Client: The target is an RNA polymerase sigma-70 region 3 domain-containing protein from Myxococcota: MSGLRPELAALVEDLVRGTAKGDSITLDAVGEAIGTRAIAPPEIDAMLSAIEARGRRVVSAEGGRGELHLKSVVAAARELRTELGRPPRPDEIAARAGLTTAEVQHALALARIMQR

The starting minibinder is: SLLEKFKGMSKREAIEAIEKLLKSELSSVITSPEMEEHFELLLDAFRIDLDYIFDDDDDDDDDDDEKIKIILEVYNQVYTRFLLHVFYERRQQ

Folding the sequences together gives this model.
Amino acid sequence: MSGLRPELAALVEDLVRGTAKGDSITLDAVGEAIGTRAIAPPEIDAMLSAIEARGRRVVSAEGGRGELHLKSVVAAARELRTELGRPPRPDEIAARAGLTTAEVQHALALARIMQR
Amino acid sequence: SLLEKFKGMSKREAIEAIEKLLKSELSSVITSPEMEEHFELLLDAFRIDLDYIFDDDDDDDDDDDEKIKIILEVYNQVYTRFLLHVFYERRQQ
């Protein structure tokens, strides 16, 4: 048994409380709950184990579609930044990478930052 | 606190220093070229996001400490998300 410090155990309780046994909890949800807290590698492992011990499944964020496109998005953005001398817009990245603007935004997780 | 380590730096200096710190802190977890590639990919994505947050040249010489705070929050998310990815992947094997 590895103990979770009470702060992290409370985060697991909060995540579990919003779900039923057999439900999935995304890595994004776990990451949002942790926020900017200092956390060590063994503590991440312990949190995931605690969630699974409560009968929930931990799943990757949103089907993984953004990770499939991420290489293309980053490559296009690097090229465009050099060519333009400024940060490229998402629509410019999309055109270069052969993706839709929505696919670029999902790959970059920009929705979370842009909602601020 | 981490903020005090980087106070007084320019935005560019802080980004470079914080990335170096993250790579140092995660060195024991990055055990394969695939993990390293994924880490670098996440860093590149967050650098693109930082460019949107600090749109254009709003780098006037007041308020650099608030910019450093935002940079730290973004890179702390990289740290946490990378660890989640690593331990998730390990559980799938």

Where do they meet?

Consultant: Binder helix 3 lies along target L70, K71, V74 and R78. Helix 4 runs from the target's T36 loop across L27, V30 and I44 to D45 and E52. All structures and binding outcomes here are predictions, not measurements. Each mutant builds on the best design so far, the template.

Client: What does E16P do? Binder E16, in helix 2, has no stable target contact.

Consultant: It scores above the start and becomes the template. Proline makes no lasting contact either, so the interface doesn't explain the gain.

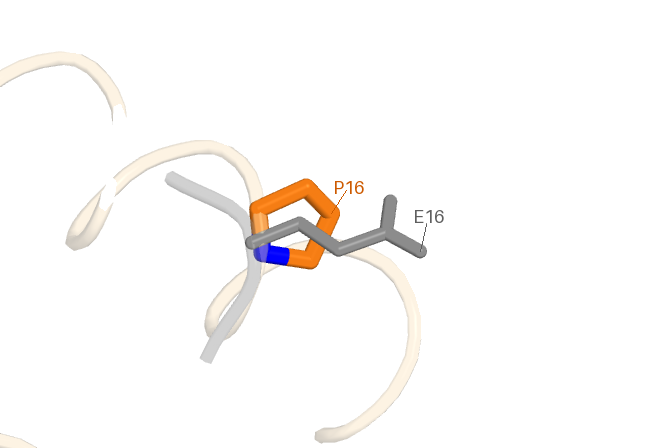
E16P, with the old side chain gray and the new orange; target residues, otherwise blue, are too distant to appear. Dashes in these pictures mark polar contacts in a single prediction; the text goes by what most predictions agree on, which may be fewer bonds.

Client: And D49Q with D51E, in helix 3? D49 touches target L108 and L110; D51 pairs with target R81 and touches P87.

Consultant: Predicted affinity is essentially unchanged, so the template stays. Q49 hydrogen-bonds to target L108's backbone, while E51 keeps aspartate's partners, probably because the charge is preserved.

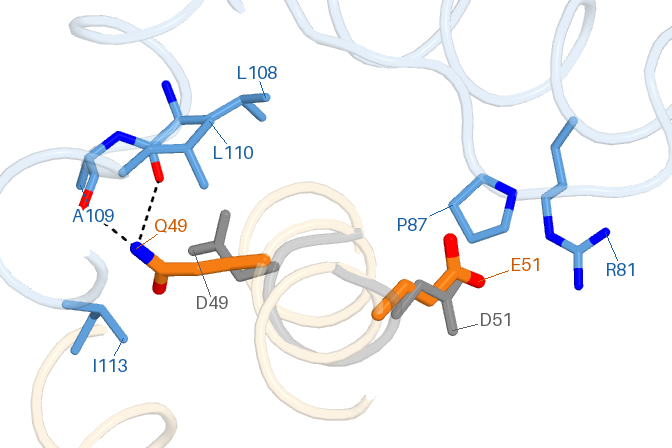
D49Q and D51E near target R81, P87, L108 and L110.

Client: What about R81Q and Y88H, in helix 4? Binder R81 sits near the like-charged target R112; Y88 covers target L27, V58, V59 and S60.

Consultant: The mutant scores level with the template and isn't kept. Q81 removes the like charge, but H88 retains only target L27 and V59. Those effects may cancel.

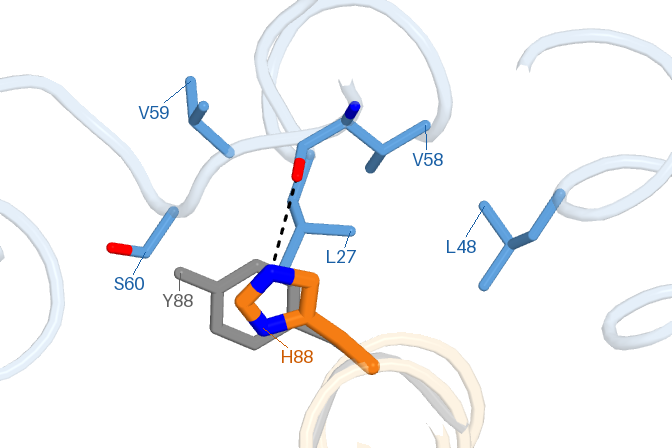
Y88H beside target L27, V58, V59 and S60.

Client: Suppose we combine D51K and E73Q? D51 bridges to target R81, and E73, in helix 4, rests against target T36.

Consultant: Predicted affinity decreases. Q73 still meets target T36, but K51 loses its partners, and helix 3 loses packing against target L70, V74 and A77. Repulsion from target R81 is plausible, though the mutations aren't separated.

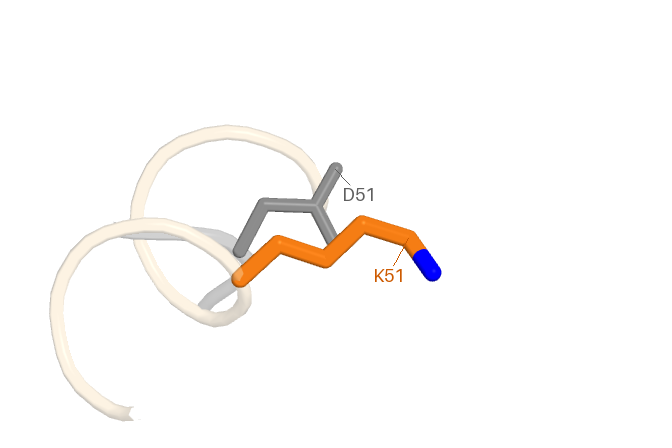
D51K, with the old binder overlaid on the new pose and no target residue within range.

Client: How about V74F with L84Y, in helix 4? Binder V74 touches target I113; L84 nestles among target L27, V30 and I44.

Consultant: The calculation strongly disfavors the pair. No reliable binding arrangement emerges. Either aromatic ring might be too bulky for the existing fit.

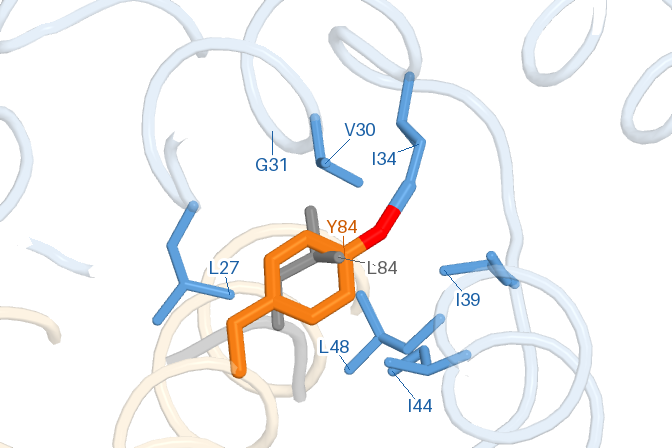
L84Y with target L27, V30 and I44.

Client: And L41F, L84K and Y88F together? L41, in helix 3, contacts target L70, K71 and V74; L84 and Y88 share the patch around target L27.

Consultant: This scores far below the template, and its placement is too uncertain to read contacts from. Burying lysine among hydrophobic residues could be costly, but either phenylalanine may contribute.

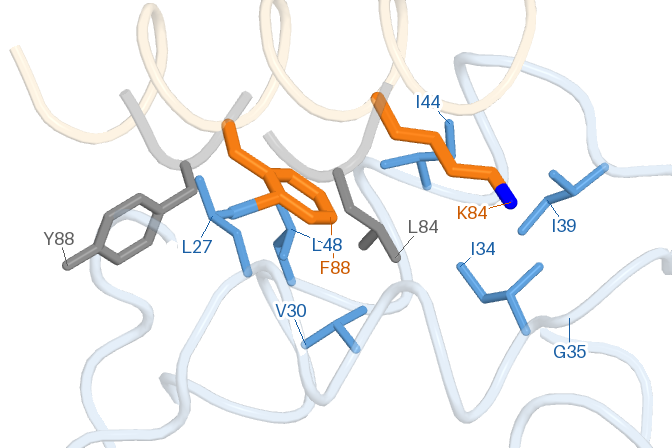
Y88F and L84K with target L27, V30 and I44.

Client: What if those leucines, facing target L70 and L27 respectively, change through L41M and L84A?

Consultant: The predicted effect is strongly negative. M41 keeps leucine's partners, whereas A84 only grazes target L27, I44 and L48. An underfilled patch at binder position 84 seems the likelier cause.

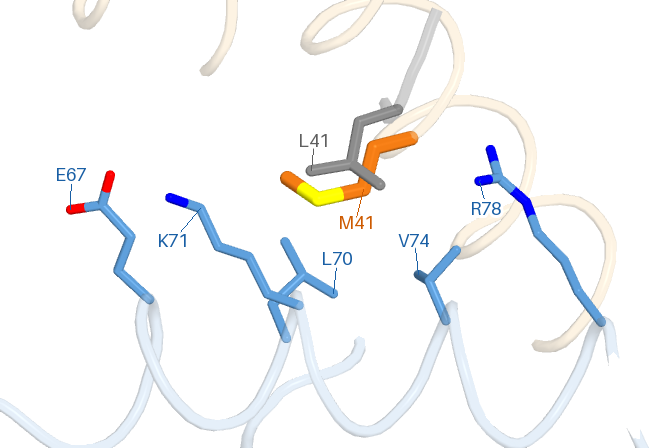
L41M against target L70, K71 and V74.

Client: What about R91Y alone? R91, in helix 4, forms salt bridges with target D45 and E52, touches L48 and hydrogen-bonds to S49.

Consultant: It comes out behind in the prediction. Tyrosine hydrogen-bonds to target D45 and S49, but the salt bridges vanish, suggesting this acidic patch prefers a positive charge.

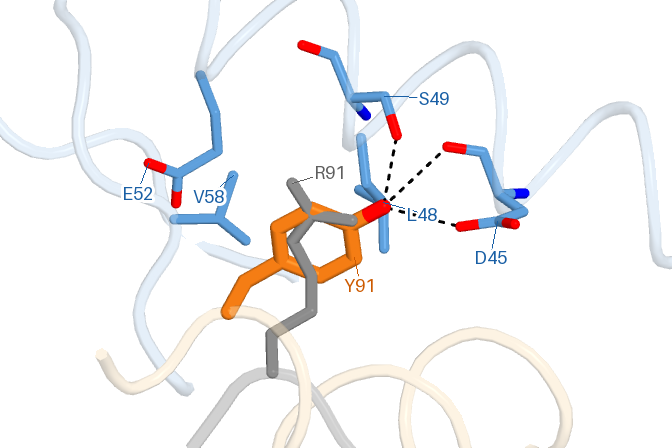
R91Y beside target D45, S49 and E52.

Client: And E73K, reversing a charge next to target T36?

Consultant: The predicted effect is neutral, leaving E16P the only retained mutation. K73 still touches target T36, although binder N76 loses its hydrogen bond there. Charge seems unimportant to that packing.

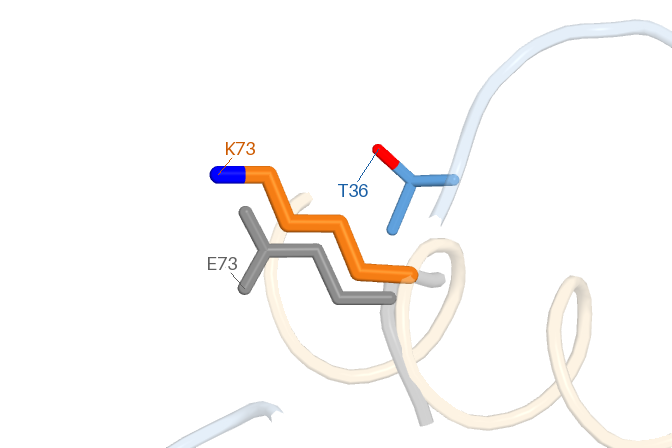
E73K next to target T36.

Client: How do D51E, H85K and F87A fare? D51 pairs with target R81. In helix 4, H85 brushes target L27, and F87 lies against target P41, I44 and D45.

Consultant: Predicted affinity increases, and all three enter the template. E51 keeps its salt bridge, K85 gains one with target E67, and binder E66 and E73 pair with target R116. These may outweigh the packing lost with A87, but no single mutation can take the credit.

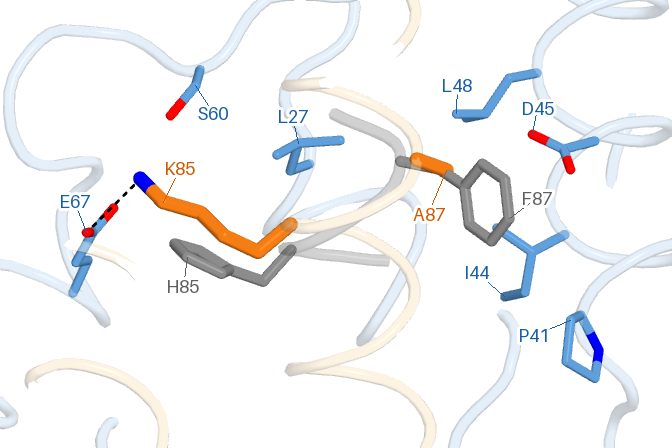
F87A and H85K with target P41, I44, D45 and E67.

Client: What happens with I48T? Binder I48, in helix 3, sits against target V74, A77 and L108.

Consultant: Predicted affinity decreases sharply. T48 holds no consistent contact, the binder shifts, and its E37 loses a salt bridge to target K71. Threonine is probably too small and polar to anchor the helix here.

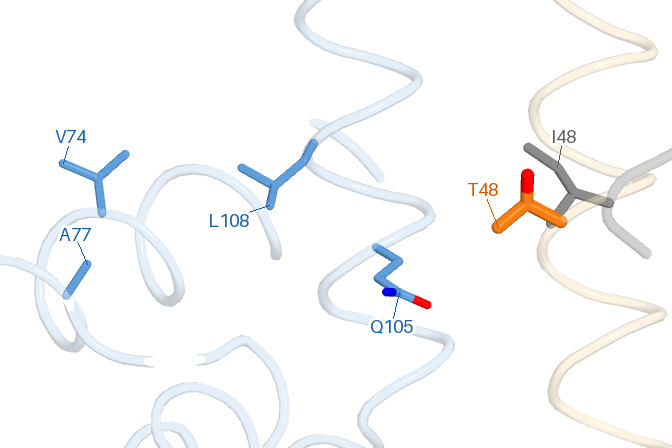
I48T near target V74, A77 and L108.

Client: And V29H with Y52I? V29, in helix 2, has no regular target partner; Y52, in helix 3, touches target R89, P90 and L110.

Consultant: The pair is favored by the calculation and carried forward. I52 keeps target P90 and L110, binder E51 adds packing against target R81, and H29 remains unengaged. Isoleucine may fit more compactly, although an indirect effect of H29 is possible.

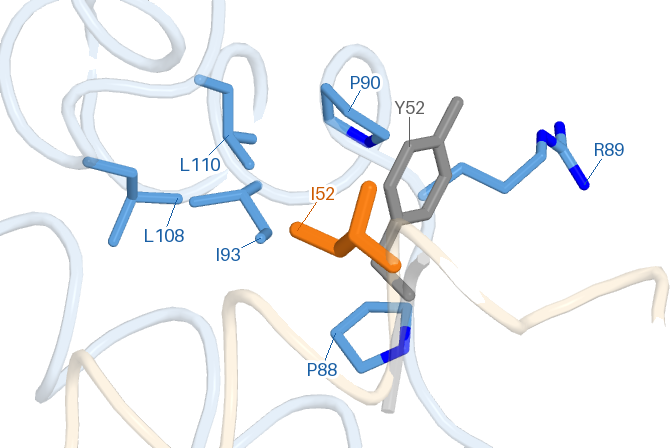
Y52I beside target R89, P90 and L110.

Client: What does D56A do? That binder loop residue has no persistent target contact.

Consultant: It scores about the same and isn't adopted. Alanine also finds no partner, which may explain the tolerance.

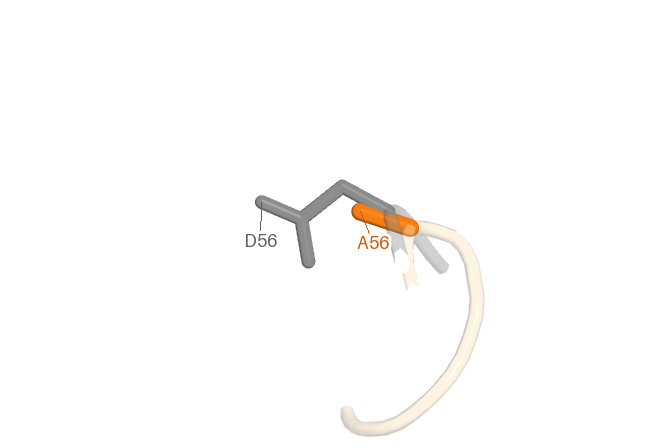
D56A, with no target residue near enough to show.

Client: How about A45V? In helix 3, A45 lightly brushes target L70, V74 and L108.

Consultant: The prediction is roughly a tie, so alanine stays. Valine settles against target L108, but binder L42 loses target L70, perhaps an even trade.

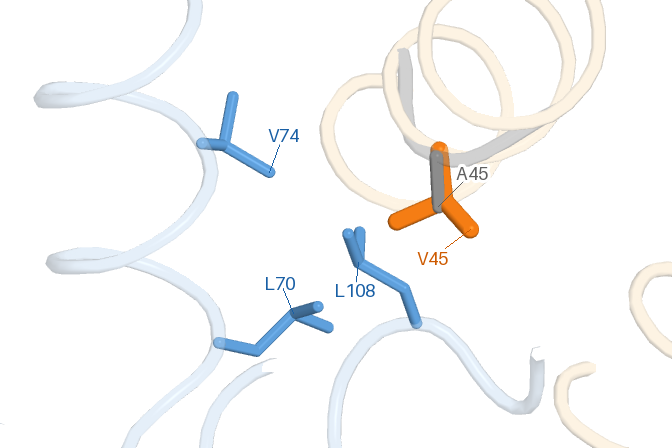
A45V among target L70, V74 and L108.

Client: And E51Y with L84Y? E51 engages target R81 and P87; L84 contacts target L27, V30 and I44.

Consultant: That mutant comes out far behind in the prediction. Y51 loses the salt bridge. Y84 keeps target L27 but trades V30 and I44 for L48 and V58, hydrogen-bonding to the latter's backbone. Both lost charge pairing and displaced packing could matter.

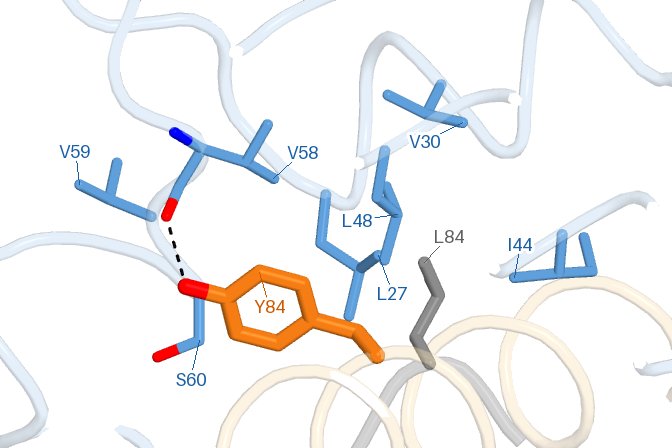
L84Y amid target L27, V30, I44, L48 and V58.

Client: What about Q77V and L83H, in helix 4? Q77 touches target T36 and I113 and hydrogen-bonds to A109's backbone; L83 meets target P41 and I44.

Consultant: The predicted effect is positive, and both join the template. V77 contacts target T36, A109 and R112, while H83 keeps only P41. Binder D49 now hydrogen-bonds to target A109's backbone, possibly compensating for glutamine's bond. Which mutation helps is unresolved.

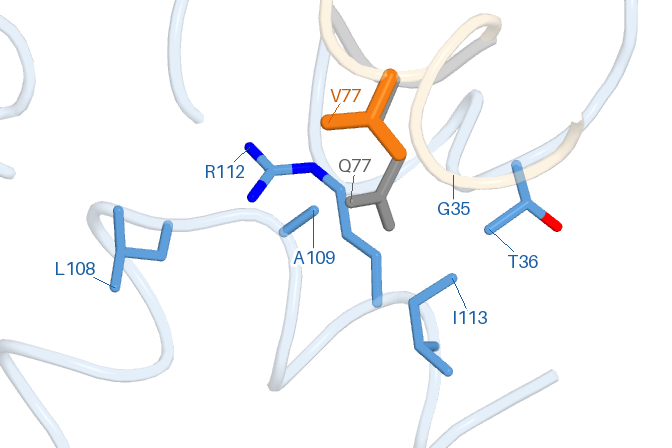
Q77V near target T36, A109 and R112.

Client: Which design is best overall?

Consultant: The one carrying E16P, V29H, D51E, Y52I, Q77V, L83H, H85K and F87A. It scores far above the start, with a confidently predicted interface: SLLEKFKGMSKREAIPAIEKLLKSELSSHITSPEMEEHFELLLDAFRIDLEIIFDDDDDDDDDDDEKIKIILEVYNVVYTRFHLKVAYERRQQ

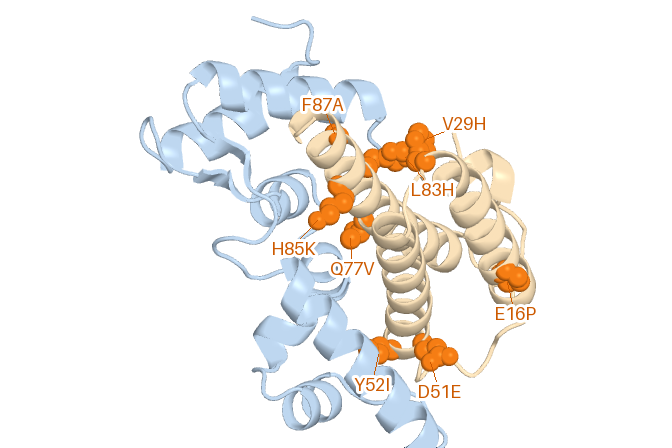
The final complex, with the target pale blue, the binder pale orange and side chains differing from the start as orange spheres.

Client: So what does this target want from a binder?

Consultant: The predictions favor hydrophobic anchors flanked by complementary charges. On helix 3, that means I48 against target V74, A77 and L108, with L41 and I52 packing nearby. The acidic D44 and E51 face target R78 and R81, and either acid seems acceptable at binder position 51.

On helix 4, they favor L84 against target L27, V30 and I44, and R91 between target D45 and E52. K85, opposite target E67, and V77, beside target A109, belong to favored combinations. Binder position 87 need not be aromatic in this design.

The calculation disfavors a small polar residue at binder position 48 and an uncharged aromatic at 91. It also argues against removing the acid at 51 or making 84 aromatic, charged or tiny. Those mutations always come with others, but every mutant replacing L84 scores far below its template.